The binder covers a mixed surface on a DUF1203 domain-containing protein from Gammaproteobacteria: one face of a helix, the exposed edge of a neighbouring strand, and the loops beside them. It is a nanobody (VHH), numbered sequentially along its chain rather than by an antibody scheme. All structures and binding effects described here are computed predictions, with no experiment behind them.

Target sequence: MQAYDAVDQIPESMRICLLSLRAFTDDGMMLNADVVDGIAIEPVVTRMFADSEISYIHVHNAKQGCYSGRIDRA

Starting nanobody: QVQLVETGGGLVQAGGSLRLSCATSGFISSDDTLGWYRQAPGKERELVASIISGRYIMYADSVKGRFTISRDNAKNTISLEMNSLKPDDTAVYYCNIRSRTDGYVQNWGQGTQVTVSS

Predicted structure:
């Protein structure tokens, strides 16, 4: 294991951020929302998209500035 | 352990294009999460684009419509096509792979510098 598998030894720029996820229908209705540890995003995203009415997810960094993004079904 | 090598960086004029490639030493599973991150001087590393679990695609708002992430399973490569480049895109770009089978442990490359001049 590299030194990077210990949280206190990981440089701050490489630490996983808390992410705000908001899940929307095609017409922009928010149906679900969660805050997730960035290393656990895959199970949460999968669970949200299991609802077939969810079209996309908006992502914001909960603590570290104005980062934002969008997740779509591929 | 998968080893990652980024290539394709360089100096480019604003409005130009670059294509970054990430060669991997091992097999990329169809449900791996693949991503491109960047870090500008004095800023934190940010996610730029990702193929999440082989089924979902994420772009940062700042690059949507300009950048495209893709994978080529036959060549074991991950690519980032960057168009309409802006000086604000200047950063070191890193590719990253996360796999469910090892608990989403992150594997990073050394990075490739992209410098966009006005």
């Amino acid at each position: 294991m590299q030194a990077y598998d210990a949280v206190d030894q990981i440089p701050e720029s490489m630490r996983i951020c808390l992410l705000s996820l908001r899940a929307f229908t095609d017409d922009g209705m928010m149906l679900n929302a969660d805050v997730v540890d960035g290393i656990a995003i895959e199970p949460v995203v999968t669970r949200m998209f299991a609802d077939s009415e969810i079209s996309y997810i908006h992502v914001h960094n909960a603590k570290q500035g104005c980062y934002s993004g969008r997740i779509d079904r591929a | 352990q998968v080893q990652l090598v980024e290539t394709g960086g360089g100096l480019v004029q604003a409005g130009g294009s670059l294509r970054l490639s990430c060669a991997t030493s091992g097999f990329i599973s169809s449900d791996d999460t693949l991503g491109w991150y960047r870090q500008a001087p004095g800023k934190e590393r940010e996610l730029v684009a990702s193929i999440i679990s082989g089924r979902y695609i994420m772009y940062a708002d700042s690059v949507k419509g300009r950048f495209t992430i893709s994978r080529d399973n036959a060549k074991n490569t991950i690519s980032l096509e960057m168009n309409s480049l802006k000086p604000d895109d200047t950063a070191v770009y890193y590719c990253n792979i996360r796999s469910r089978t090892d608990g989403y442990v992150q594997n990073w490359g050394q990075g490739t510098q992209v410098t966009v001049s006005s």

At the start, the nanobody's CDR2 loop and adjoining framework pair with the target's backbone between Ser68 and Ala74. Binder residues from all three CDRs gather around the target's helical Glu42. Every edit is made in the binder, on the best design so far.

## Round 1: positions 56 and 57

Together, p.Tyr56His and p.Ile57Val are predicted to impair binding severely. Binder Tyr56 lies against target Val45, Thr46 and Phe49, while binder Ile57 pairs its backbone with target Asp72 and touches Ala74. Both replacements are smaller and may cover this largely nonpolar patch poorly, but the variant has no reliable pose to inspect.

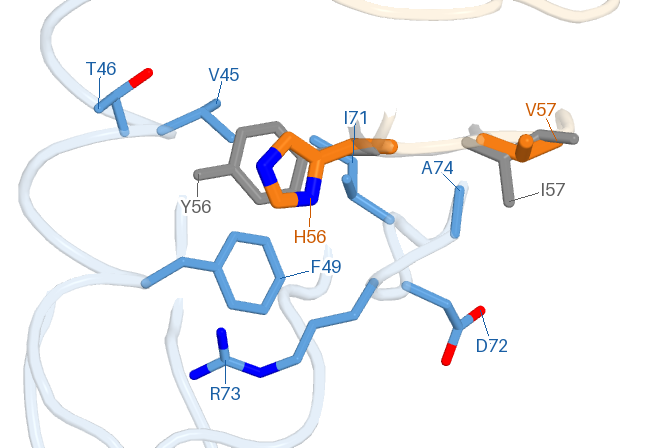
Edits p.Tyr56His and p.Ile57Val near target Val45, Phe49 and Asp72, with old side chains gray, new ones orange and target residues blue. In every panel, a dashed line is a polar contact in that particular model; the text counts only contacts that most of the models share.

## Round 2: position 52

With p.Ile52Tyr alone, predicted affinity decreases sharply. Binder Ile52 sits against target Glu42 and Ile71, between helix and strand. The variant cannot be placed with confidence, which suggests that a long, hydroxyl-tipped ring fits badly there.

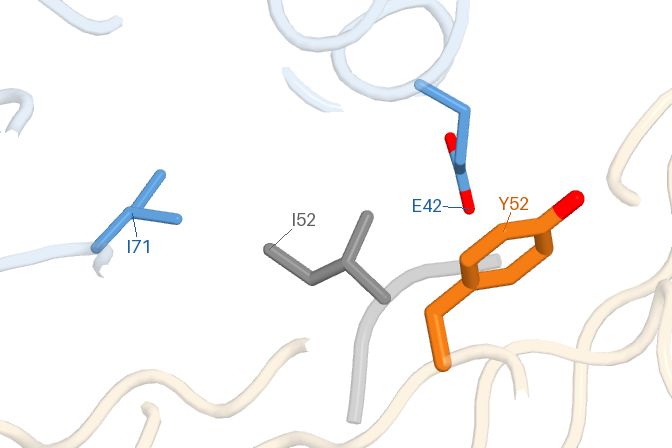
Edit p.Ile52Tyr overlaid on the earlier pose beside target Glu42 and Ile71.

## Round 3: positions 52 and 55

The variant with p.Ile52Phe and p.Arg55Ile is a far poorer predicted binder, and its placement is uncertain. It again puts a ring between helix and strand. Binder Arg55 bonds to target Ala74 through backbone atoms, which isoleucine keeps, although its branching could distort the CDR2 turn.

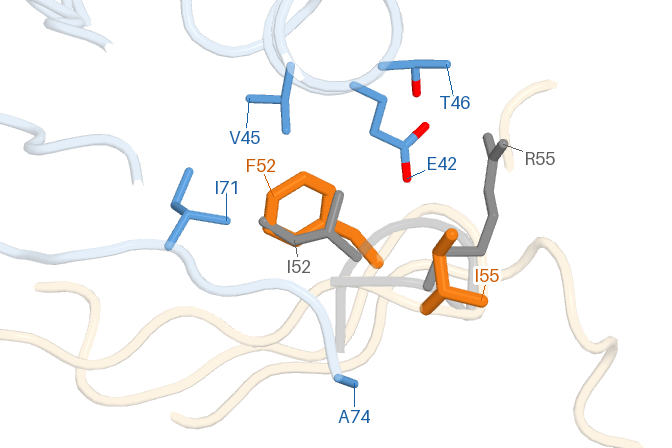
Edits p.Ile52Phe and p.Arg55Ile near target Glu42, Ile71 and Ala74.

## Round 4: positions 33 and 104

Combining p.Thr33Ile with p.Tyr104Asp is predicted to destabilize the complex greatly. Binder Thr33, in CDR1, hydrogen-bonds to target Glu42, which an isoleucine side chain cannot do. In CDR3, aspartate replaces a ring resting on target Glu42 and Pro43, bringing like charges together. Either could explain why no dependable pose emerges.

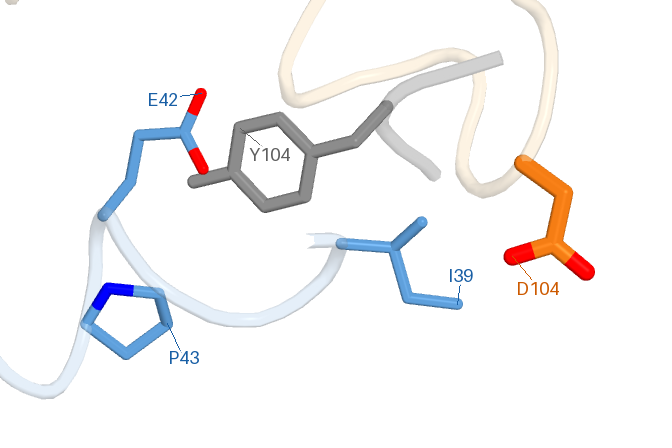
Edit p.Tyr104Asp overlaid near target Ile39, Glu42 and Pro43.

## Round 5: positions 52 and 104

Predicted affinity decreases steeply with p.Ile52Gln and p.Tyr104Phe, leaving the binding mode unresolved. Glutamine puts a polar amide beside target Ile71, while phenylalanine removes only a hydroxyl near the helix. The former is the larger chemical change, but their effects cannot be separated.

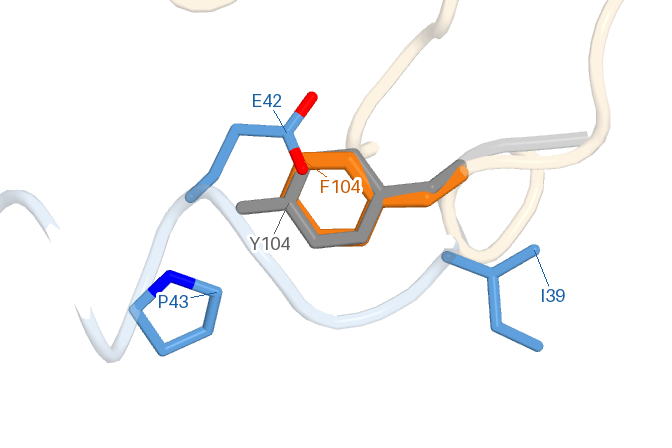
Edit p.Tyr104Phe overlaid near target Ile39, Glu42 and Pro43.

## Round 6: position 100

The CDR3 edit p.Arg100Tyr is predicted to improve binding and is carried forward. Neither side chain touches the target steadily, so direct contacts do not explain the gain. Elsewhere, binder Tyr56 reaches target Arg73, and binder Ala60 takes over from Leu47 against target Tyr67.

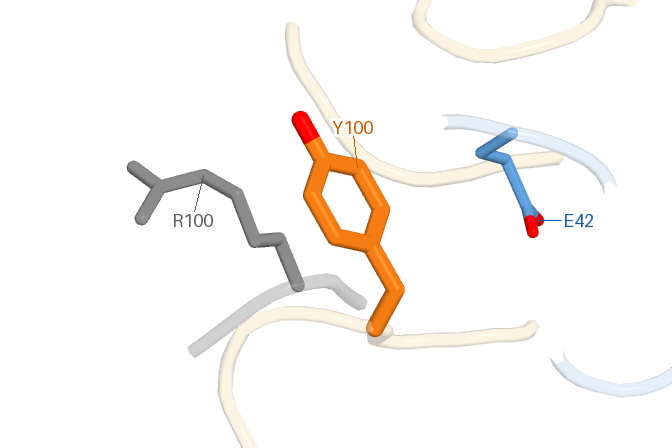
Edit p.Arg100Tyr with target Glu42.

## Round 7: positions 52 and 56

Introducing p.Ile52Arg and p.Tyr56Val gives a much poorer predicted binder, with no trustworthy pose. Arginine brings a long, charged chain beside target Ile71. Valine is probably too short to span target Val45, Thr46, Phe49 and Arg73 as the tyrosine does.

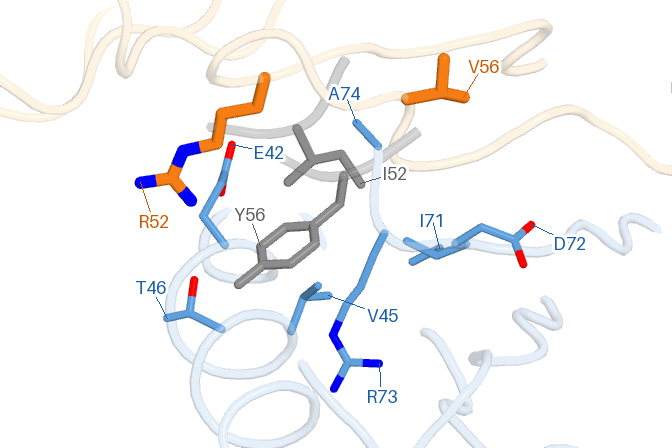
Edits p.Ile52Arg and p.Tyr56Val overlaid near target Glu42, Val45 and Ile71.

## Round 8: positions 53 and 58

Predicted affinity increases with p.Ser53Gln and p.Met58Leu, and both are kept. Binder Ser53 only grazes target Glu42; the longer glutamine lies against it, while binder Ile52 loses that contact. Binder Leu58 retains methionine's contact with target Ile71 but gives up Val59 and Tyr67. Better coverage of the helix may be the benefit, though neither edit is tested alone.

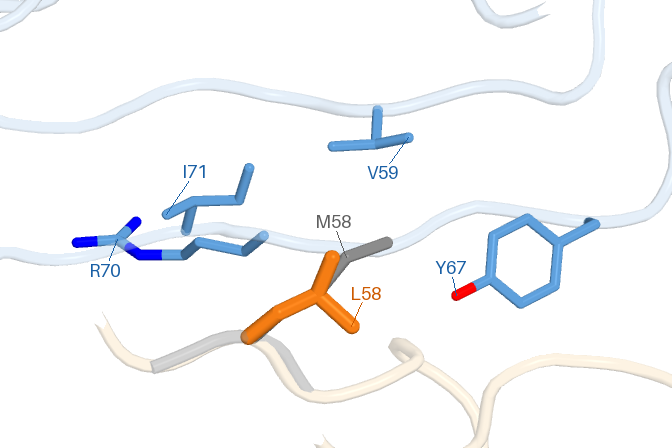
Edit p.Met58Leu among target Val59, Tyr67 and Ile71.

## Round 9: positions 52 and 57

The pair p.Ile52Phe and p.Ile57Leu is predicted to impair binding. Binder Phe52 touches target Ile41 and Glu42 as well as Ile71, and binder Leu57 keeps the isoleucine's contacts. Binder Gln53, however, leaves target Glu42 to hydrogen-bond with Thr46. The ring evidently can fit, perhaps at the cost of displacing its neighbour.

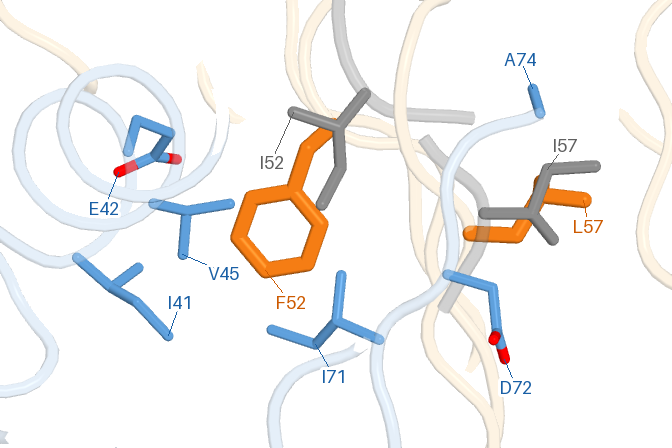
Edits p.Ile52Phe and p.Ile57Leu near target Ile41, Glu42, Ile71 and Ala74.

## Round 10: positions 58 and 104

With p.Leu58Tyr and p.Tyr104Asn, predicted affinity decreases heavily. No convincing pose remains. Tyrosine may crowd the space beside target Ile71, while asparagine offers little to replace the ring covering target Glu42 and Pro43.

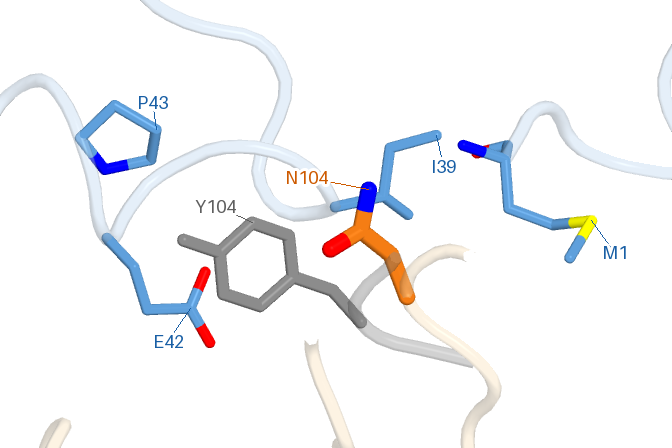
Edit p.Tyr104Asn overlaid near target Ile39, Glu42 and Pro43.

## Round 11: positions 33 and 103

The edits p.Thr33Asp and p.Gly103Asp are predicted to destabilize the complex severely, and the model cannot settle on a pose. Aspartate at 33 turns a hydrogen-bond partner of target Glu42 into a likely source of repulsion. Binder Gly103 has no steady contact, but replacing it could restrict how CDR3 bends.

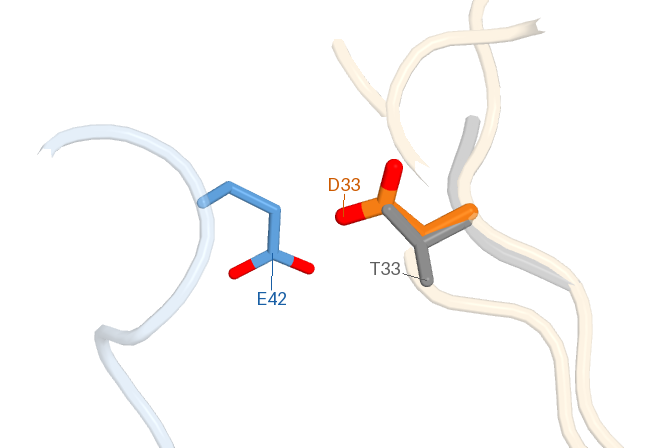
Edit p.Thr33Asp overlaid beside target Glu42.

## Round 12: position 105

On its own, p.Val105Thr makes a far poorer predicted binder. Neither residue steadily contacts the target, yet the pose shifts. Binder Arg98 loses its hydrogen bond to the backbone of target Ile39, and binder Tyr104 leaves target Glu42 and Pro43. The nonpolar valine may therefore help hold CDR3 in shape.

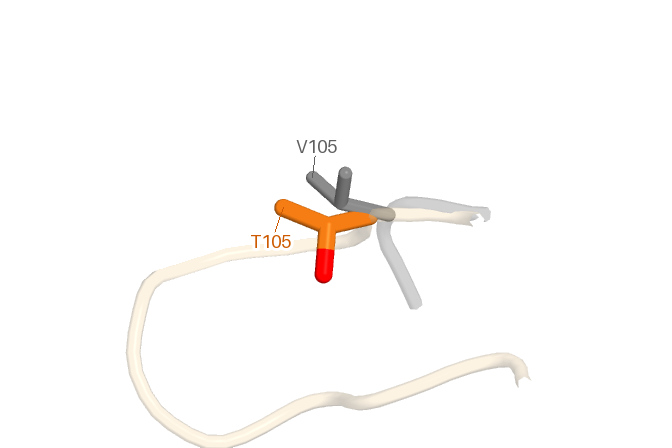
Edit p.Val105Thr with the old binder laid onto the new pose and no target residue close enough to draw.

## Round 13: positions 56 and 98

A large decrease in predicted affinity follows p.Tyr56Met and p.Arg98Lys, with the pose left in doubt. Methionine lacks the flat ring that covers the target's Val45 and Phe49 patch. Lysine keeps the charge of binder Arg98, but may not manage both its salt bridge to target Glu42 and its bond to the Ile39 backbone.

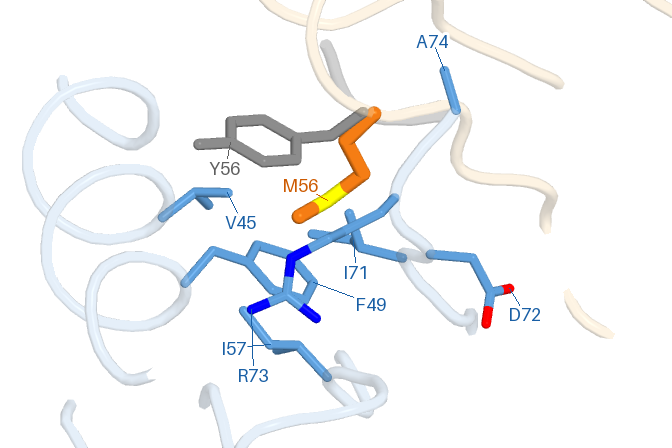
Edit p.Tyr56Met overlaid near target Val45, Phe49 and Arg73.

## Round 14: positions 98 and 106

Together, p.Arg98Phe and p.Gln106Glu are predicted to stabilize the complex, and both are carried forward. Binder Phe98 gives up the salt bridge and lies against target Arg15, Ile39 and Glu42. Binder Glu106 hydrogen-bonds to target Ser13, where glutamine had no steady contact.

The framework also engages this target loop: binder Tyr37 meets Ser13 and bonds to the Met14 backbone, and binder Leu47 touches Met14. The broader footprint apparently outweighs binder Tyr104 leaving the helix.

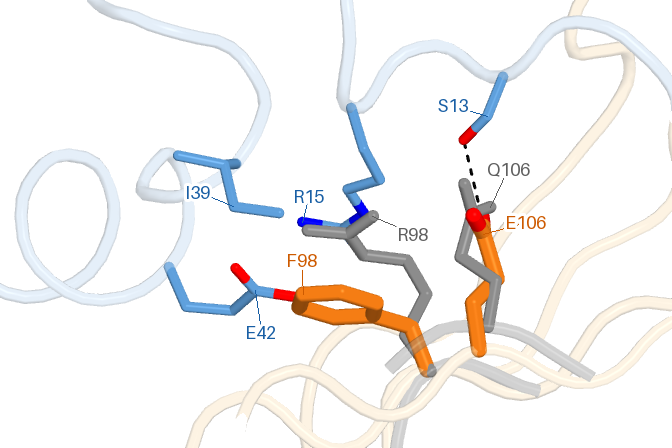
Edits p.Arg98Phe and p.Gln106Glu with target Ser13, Arg15, Ile39 and Glu42.

## Round 15: positions 33 and 100

Predicted affinity is essentially unchanged by p.Thr33Ser and p.Tyr100Ile, so neither is adopted. Serine preserves the hydrogen bond to target Glu42. Binder Tyr100 by now covers target Ala40, Glu42 and Pro43, whereas isoleucine reaches only Glu42. A new contact between binder Glu106 and target Arg15 may compensate.

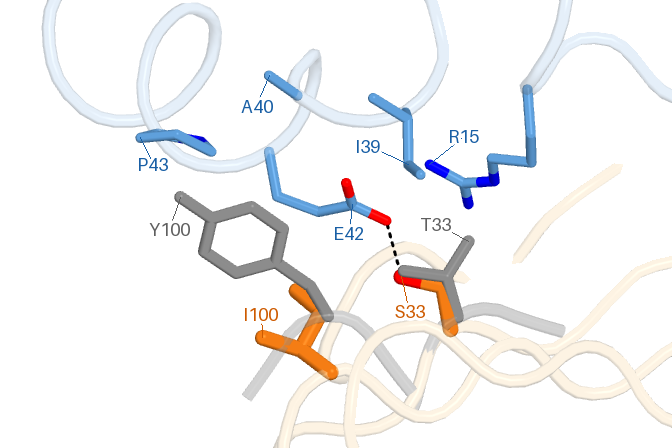
Edits p.Thr33Ser and p.Tyr100Ile near target Ala40, Glu42 and Pro43.

## Round 16: positions 98 and 106

Applying p.Phe98Ile and p.Glu106Tyr is predicted to impair binding greatly. Binder Ile98 touches only target Ile39, and binder Tyr106 loses the bond to target Ser13. The pose shifts, parting binder Thr33 from target Glu42 and binder Tyr37 from target Ser13 and Met14. New contacts elsewhere seem not to make up the loss.

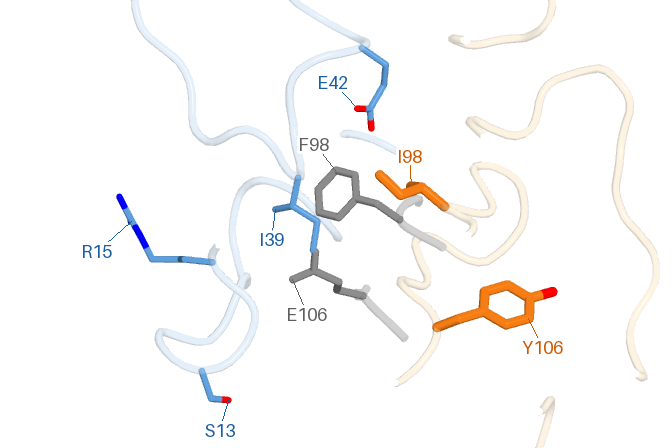
Edits p.Phe98Ile and p.Glu106Tyr with target Ser13, Arg15, Ile39 and Glu42.

## Round 17: position 98

The reversion p.Phe98Arg yields a much poorer predicted binder. The salt bridge to target Glu42 returns, with a bond to the target's Gly38 backbone, but binder Tyr37 and Leu47 lose their hold on target Ser13 and Met14. This single edit isolates the value of phenylalanine when Glu106 is present. Arginine may be repelled by target Arg15, against which a neutral ring can rest.

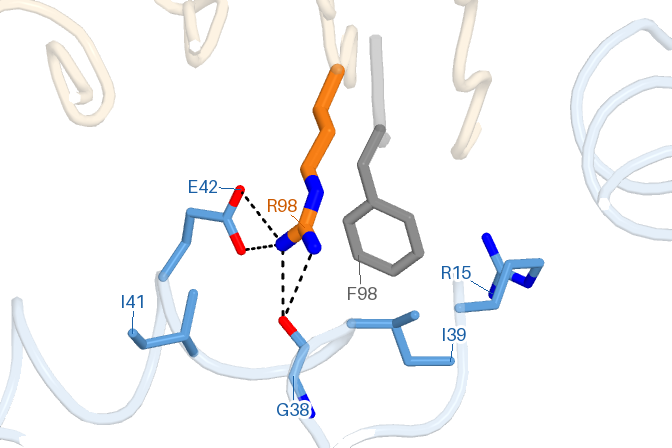
Edit p.Phe98Arg near target Arg15, Gly38, Ile39 and Glu42.

## Round 18: positions 55 and 58

Predicted affinity decreases sharply with p.Arg55Gln and p.Leu58Thr, and no credible pose is found. Binder Arg55 now hydrogen-bonds to target Thr46, which the shorter glutamine may not reach. Threonine at 58 offers target Ile71 less nonpolar surface than leucine.

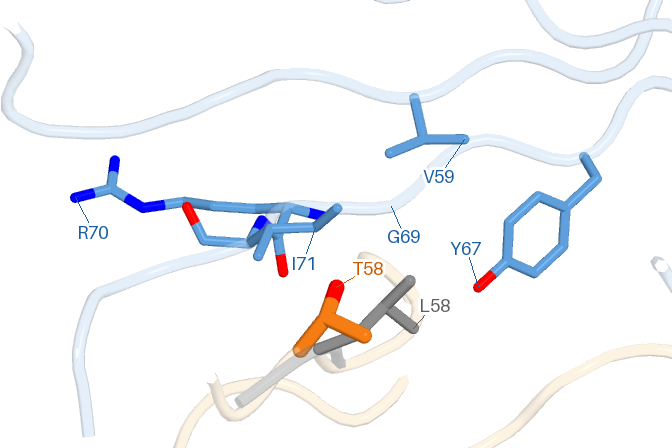
Edit p.Leu58Thr overlaid near target Val59, Tyr67 and Ile71.

## What the target favors

The best design overall comes from round 14 and carries p.Ser53Gln, p.Met58Leu, p.Arg98Phe, p.Arg100Tyr and p.Gln106Glu. It is a far better predicted binder than the starting nanobody, with a confidently modelled interface.

Final nanobody: QVQLVETGGGLVQAGGSLRLSCATSGFISSDDTLGWYRQAPGKERELVASIIQGRYILYADSVKGRFTISRDNAKNTISLEMNSLKPDDTAVYYCNIFSYTDGYVENWGQGTQVTVSS

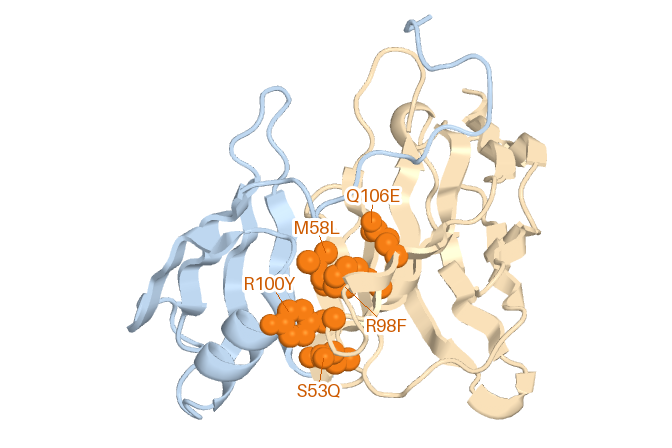
The whole final complex, with the target pale blue, the binder pale orange and side chains that differ from the start as orange spheres.

The predictions favor keeping the backbone pairing of binder residues 55, 57, 59 and 61 along target Ser68 to Ala74. Beside it, they favor Tyr56 over the target's Val45 and Phe49 patch, and medium aliphatic side chains at binder 52 and 58 against target Ile71. Much of this evidence comes from paired edits.

Around target Glu42, the favored arrangement is a small hydroxyl donor at binder 33, with Gln53, Phe98 and Tyr100 alongside, although isoleucine appears tolerated at 100. Phe98, accompanied by Glu106, lets the framework reach target Ser13 and Met14.

The predictions disfavor bulky or polar residues at binder 52, loss of the tyrosine at 56, acidic groups facing target Glu42, and threonine in place of binder Val105. With Glu106 present, they also disfavor arginine at 98, despite the salt bridge it offers.